Q: What surface of the target does the binder cover?

A: A mostly helical face, mixing hydrophobic and charged side chains, on an RNase III domain-containing protein from Agaricineae. The binder is a nanobody. All structures and changes in binding here are predicted, not measured.

Q: The target sequence is MQRSVVALIHSRDFSFALPPLTQRAWPMLCDDLDRERLEFLGDALIGSAISEILFHCRPNEGPGFYTNARMVLVANSTFAHLMQKVGLFELCGTAKKAGDAFETVLAAFHHEFGPQAFQTYLRKSFSPLIESVGSACDRYQCV

The starting nanobody, our first template, is QVQLQESGGGLVQPGGSLRLSCAASGTGSRSFIQGWYRQAPGKERELVASIIFHLFTYYAESVEGRFTISRDNVKNTLYLQMNSLKPEDTAMYYCRDIFDKSWGQGTQVTVSS

Numbering is sequential along each chain. For the first step, predict the consequence of Ser31Asp, Ile52Thr and Ile98Arg for target engagement.

A: Probably much weaker engagement. No reliable pose emerges. Both isoleucines touch the target in the template, and an arginine replacing Ile98 may be repelled by target Arg35.

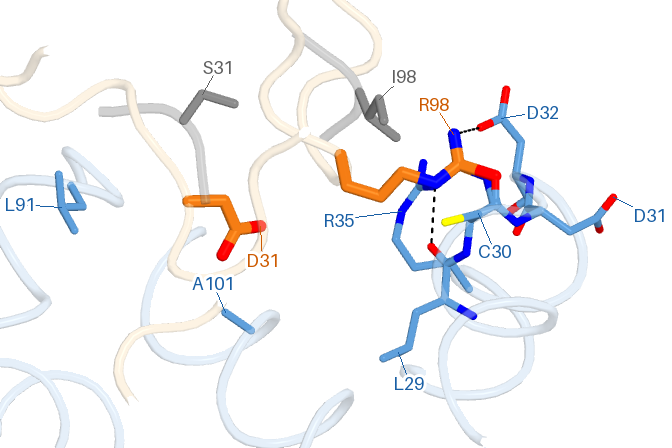
Ile98Arg and Ser31Asp near target Cys30, Arg35 and Leu91, with old side chains gray, new ones orange and target residues blue. Each close-up shows one of several predicted models, with close polar atoms joined by dashes; the text goes by what most predictions agree on, which may be fewer bonds.

Q: Are Phe32Ile, Phe53Val, Tyr58Lys and Phe99Val expected to enhance or reduce affinity?

A: Expected to reduce it greatly. The pose is uncertain. Four aromatic rings go at once, including Phe53, which nestles among target Leu18, Met83, Leu88, Leu91 and Val105.

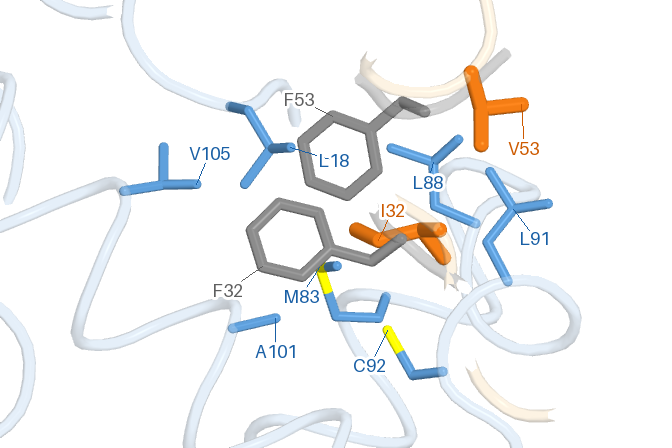
Phe53Val and Phe32Ile laid onto the template's pose, near target Met83, Leu91 and Ala101.

Q: Does a variant with Ser29Met, Ser31Leu, Arg96Asn and Phe99Met outperform the template?

A: No, it is predicted to underperform badly, again without a dependable pose. Losing Arg96 removes a salt bridge to target Asp32, though any of the four could contribute.

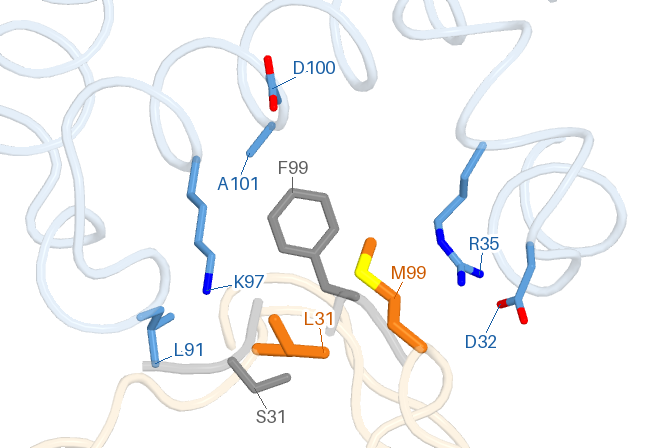
Phe99Met and Ser31Leu near target Arg35, Leu91 and Lys97.

Q: Up, down or flat: how does Phe99Gln affect binding?

A: Up in the prediction, so it becomes the template. The ring lies against target Arg35, Lys97 and Asp100; glutamine instead hydrogen-bonds to the Lys97 backbone, plausibly suiting this charged patch. CDR1 also trades backbone bonds with target Leu91 for bonds to Cys92 and Lys97.

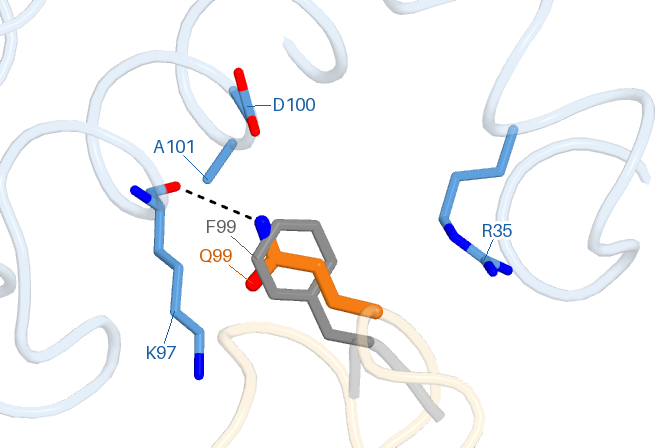
Phe99Gln near target Arg35, Lys97 and Asp100.

Q: Predict the consequence of Gln99Tyr.

A: Probably weaker engagement. Tyrosine hydrogen-bonds to target Asp100, but glutamine's bond to Lys97 disappears and CDR1 reverts to its earlier contacts. In this template, that seems a poor trade.

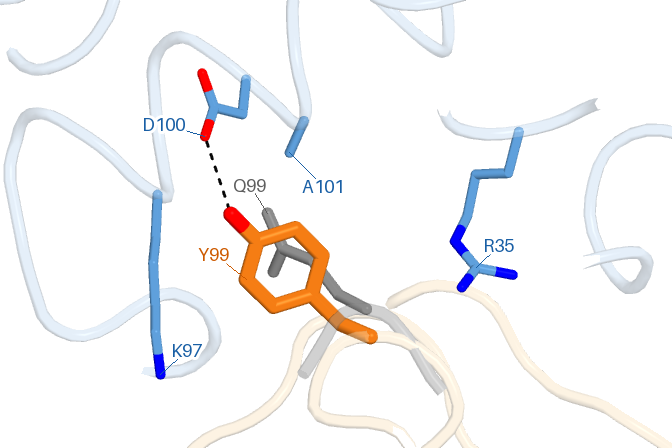
Gln99Tyr near target Lys97 and Asp100.

Q: Are Arg30Ser, Ile33Leu and Leu55Ile expected to enhance or reduce affinity?

A: Expected to reduce it sharply. Binder residue 55 nearly loses target Leu88, and Ser29 loses its hydrogen bonds. But other bonds form and residue 33 still touches target Leu29, so the contacts hardly explain so large a drop.

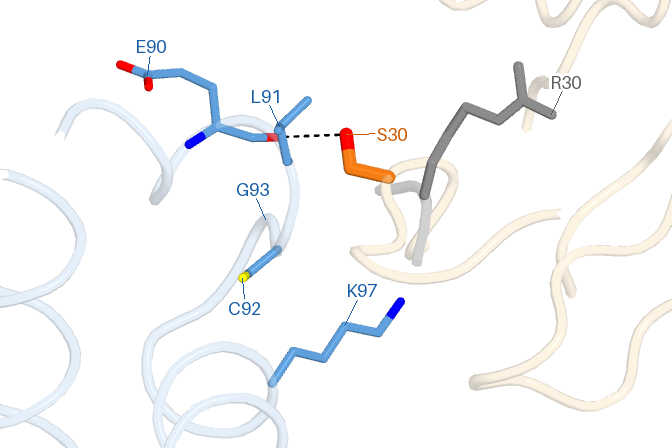
Arg30Ser near target Glu90, Leu91 and Lys97.

Q: Does Ile98Phe outperform the template?

A: Yes, it is predicted to, and it carries forward. Phenylalanine keeps the contact with target Cys30 and the backbone bond to Arg35, and now also rests against that arginine. A flat ring often pairs well with arginine, which may explain the gain.

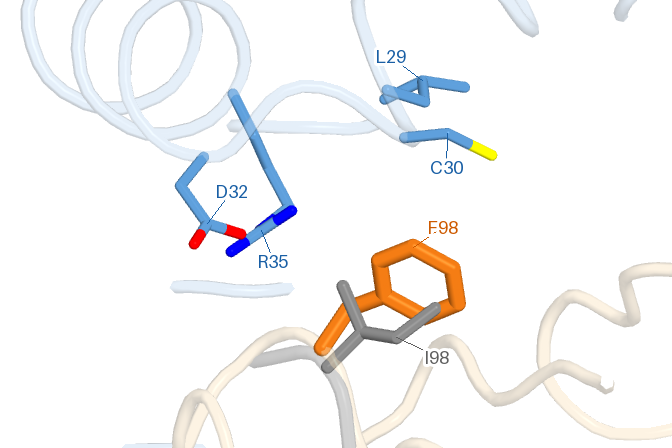
Ile98Phe near target Cys30 and Arg35.

Q: Up, down or flat for Phe32Tyr, Ile33Leu, Gln34Met and His54Asn?

A: Up, by prediction, and all four enter the template. Binder residue 32 gives up target Thr104 and Val105 but regains its backbone bond with Leu91, against which Asn54 now settles. Leu33 keeps target Leu29, and Met34 makes no lasting contact. No single change can take the credit.

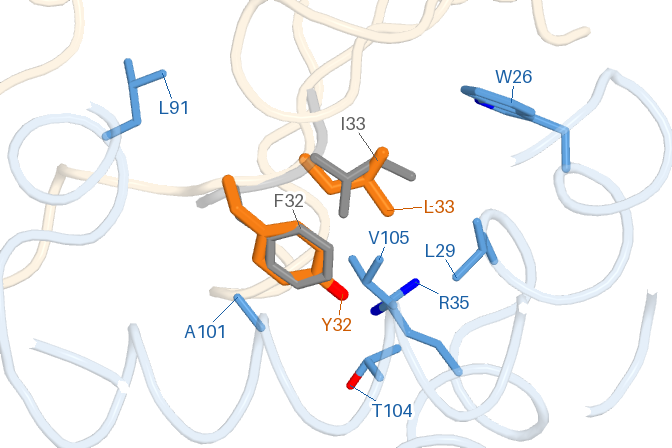
Phe32Tyr and Ile33Leu near target Leu29, Leu91 and Ala101.

Q: Predict the consequence of Ser29Thr, Phe53Leu and Thr57Ile.

A: Probably weaker engagement. The smaller Leu53 no longer reaches target Leu18 or Cys92, and binder residue 57 loses its backbone bond to target Gln23. Residue 29 has no stable contact either way. This step cannot separate their effects.

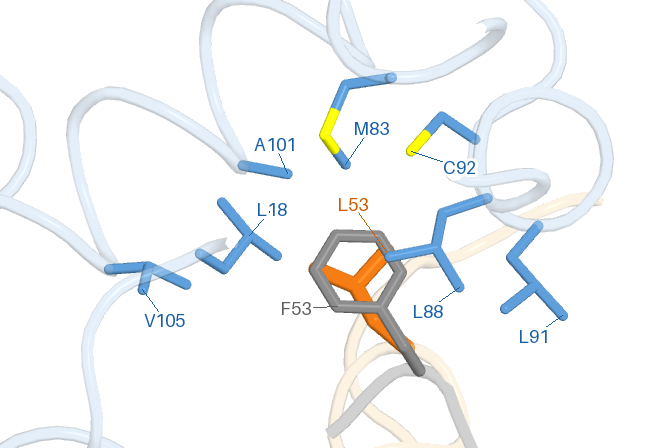
Phe53Leu near target Leu18, Met83, Leu88 and Leu91.

Q: Are Phe56Tyr, Gln99Tyr and Asp100Asn expected to enhance or reduce affinity?

A: Expected to enhance it, giving a new template. Phe56 touches only target Pro20, whereas Tyr56 also reaches Leu18, Leu21, Trp26 and Val105 and hydrogen-bonds to the Pro19 backbone. Tyr99 bonds to target Asp100, while the binder's Asn100 grazes target Lys97. Since Gln99Tyr alone scores a predicted loss earlier, Tyr56 is a plausible but unproven source of the gain.

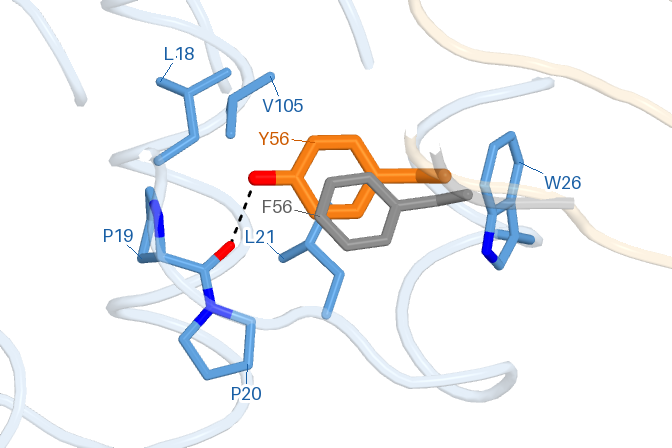
Phe56Tyr near target Pro19, Pro20, Leu21 and Trp26.

Q: Does a variant with Leu33Ile, Phe53Ile, Tyr58Lys and Tyr99Ile outperform the template?

A: No, it is predicted to fall far short. Ile53 retains only target Leu88 and Leu91, Ile33 leaves Trp26, Lys58 loses Gln23, and Ile99 cannot make the bond to Asp100. These losses probably add up.

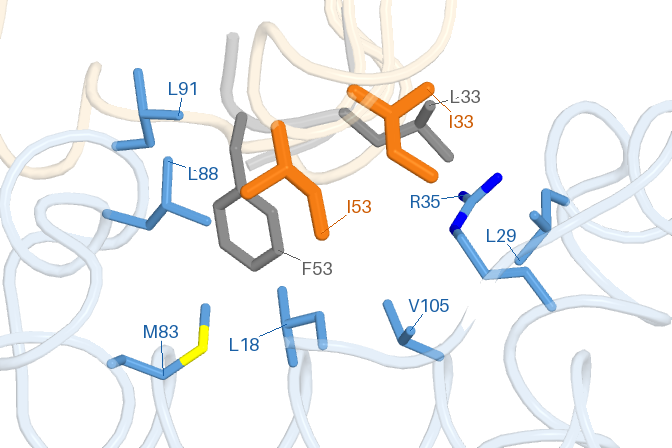
Phe53Ile and Leu33Ile near target Leu29, Leu88 and Leu91.

Q: Up, down or flat for Arg96Ser?

A: Predicted down. Short, uncharged serine cannot replace arginine's salt bridge to target Asp32. With only one change, this is good evidence that the charge pair helps.

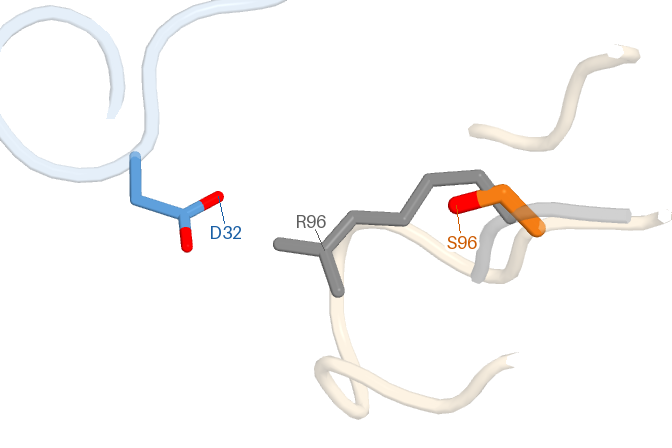
Arg96Ser near target Asp32.

Q: Predict the consequence of Ser29Gly, Ile52Pro, Tyr56Phe and Tyr99Phe.

A: Probably far weaker engagement. No trustworthy pose is found. The tyrosines lose the hydroxyls that can bond to target Pro19 and Asp100, and proline may distort CDR2 beside target Trp26.

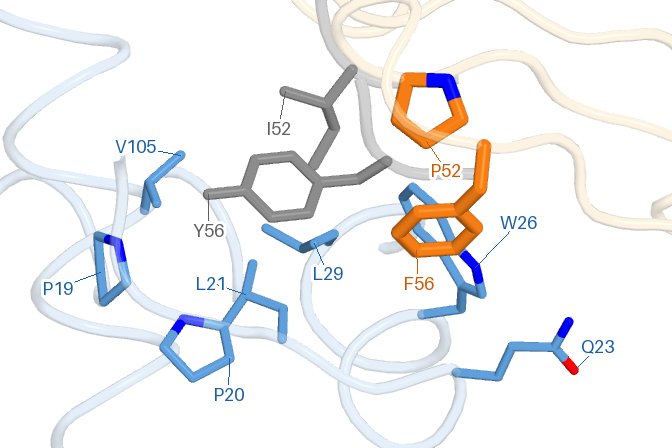
Tyr56Phe and Ile52Pro near target Pro19, Pro20 and Trp26.

Q: Is Ser31Glu expected to enhance or reduce affinity?

A: Expected to reduce it. Serine only brushes target Leu91, while glutamate gains a salt bridge to Lys97. However, binder Arg30 loses target Gly93. Perhaps the new pair is not worth disturbing the loop.

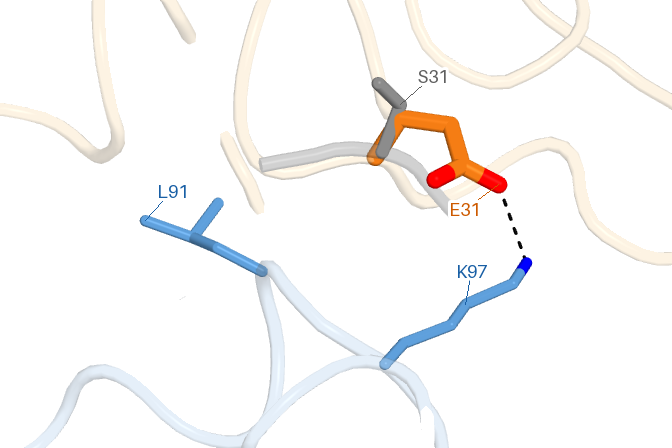
Ser31Glu near target Leu91 and Lys97.

Q: Does Ser50Tyr outperform the template?

A: No, it is predicted to underperform by a wide margin. Tyrosine keeps serine's contact with target Trp26 and adds Cys30, but binder Leu33 and Ile52 lose Trp26, and Tyr56 loses Pro20. The bulky ring probably crowds out its neighbours.

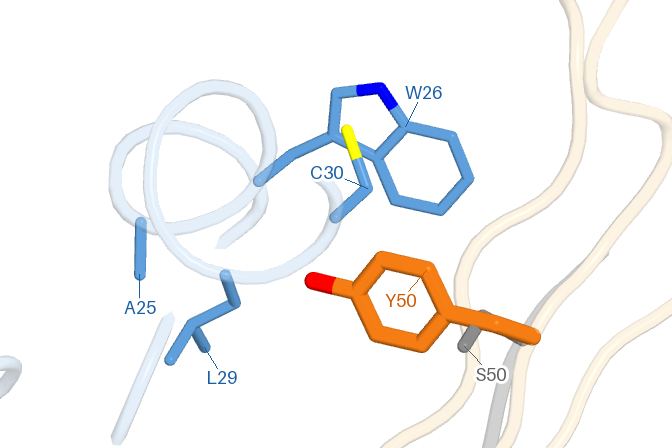
Ser50Tyr near target Trp26 and Cys30.

Q: Up, down or flat for Phe53Leu alone?

A: Predicted roughly flat, so the template stays. Leucine keeps target Met83, Leu88 and Leu91 but loses Leu18, Cys92 and Ala101. Binder Tyr32 swaps its Leu91 bond for one to target Thr104, perhaps compensating. The earlier drop involving Leu53 may therefore reflect its companion changes or the different template.

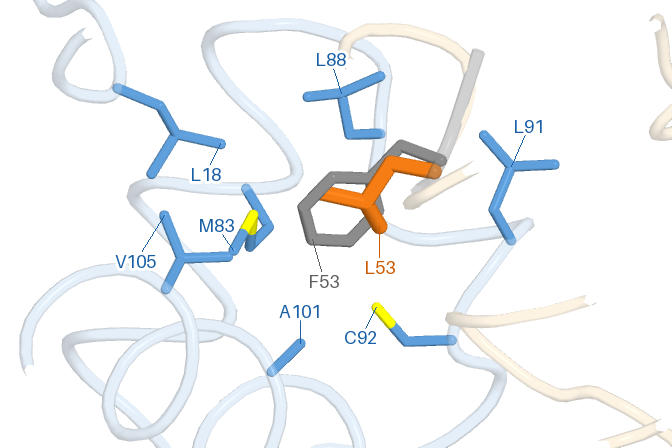
Phe53Leu near target Met83, Leu88, Leu91 and Cys92.

Q: Predict the consequence of Arg30Ala, Tyr32Arg, Ile51Leu and Thr57Gly.

A: Probably much weaker engagement. Ala30 loses the bonds to target Glu90 and Lys97, and Gly57 the bond to Gln23. Leu51 drops a marginal touch on target Trp26. Arg32 puts positive charge beside target Lys97, probably adding repulsion.

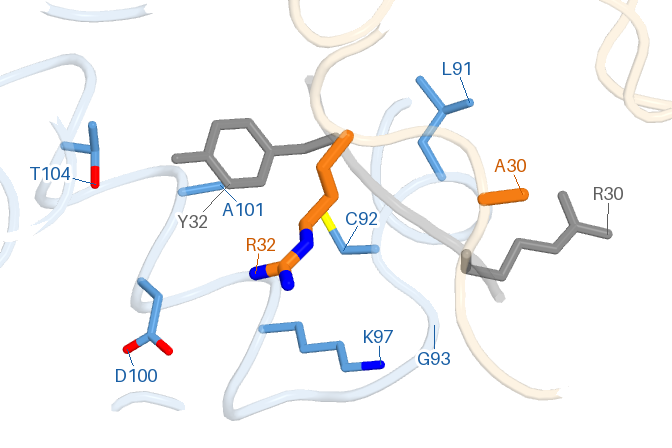
Tyr32Arg and Arg30Ala near target Leu91, Gly93 and Lys97.

Q: Are Gly28Tyr, Ser31Arg, Tyr32Arg and Phe98Glu expected to enhance or reduce affinity?

A: Expected to reduce it severely. Without a credible pose, reasons are tentative: two more arginines could repel target Lys97, and glutamate removes the ring lying against target Cys30 and Arg35.

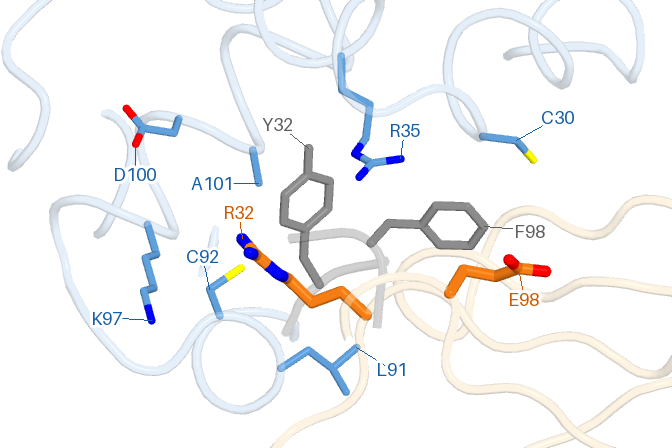
Tyr32Arg and Phe98Glu near target Cys30, Arg35 and Lys97.

Q: Which design is best overall?

A: The template from step ten, predicted to bind far better than the start, with a confidently modelled interface. It carries Phe32Tyr, Ile33Leu, Gln34Met, His54Asn, Phe56Tyr, Ile98Phe, Phe99Tyr and Asp100Asn.

Its sequence is QVQLQESGGGLVQPGGSLRLSCAASGTGSRSYLMGWYRQAPGKERELVASIIFNLYTYYAESVEGRFTISRDNVKNTLYLQMNSLKPEDTAMYYCRDFYNKSWGQGTQVTVSS

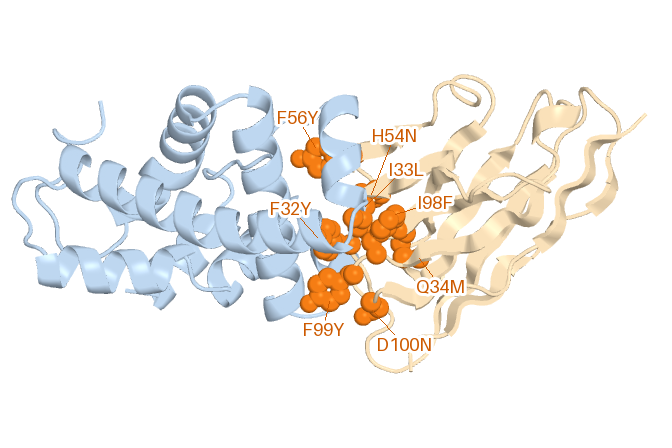
The final complex, with the target pale blue, the binder pale orange and side chains that differ from the start as orange spheres.

Q: What does this target want from a binder?

A: The predictions favor hydrophobic coverage edged with hydrogen bonds. At binder position 53, phenylalanine or leucine suits the patch of target Met83, Leu88 and Leu91. Binder Leu33, Ile52, Tyr56 and Tyr58 surround target Trp26, with a small serine at 50 leaving them room. Tyr56 also bonds to the target's Pro19 backbone, though its benefit is never isolated.

In CDR3, they favor an aromatic ring at 98 against target Cys30 and Arg35, and arginine at 96 for target Asp32. Binder Lys101 pairs with target Glu36 but is never varied. Position 99 seems to suit a hydrogen-bonding side chain: glutamine helps alone, tyrosine appears only in a successful combination. In CDR1, binder Gly28, Arg30 and Tyr32 hold target Glu90, Leu91 and Lys97 largely through backbone bonds.

The predictions argue against bulk at binder position 50, glutamate at 31 and removing Arg96. Less certainly, since the changes come in groups, they also disfavor arginine at 32, replacing Arg30 and stripping several aromatic rings at once.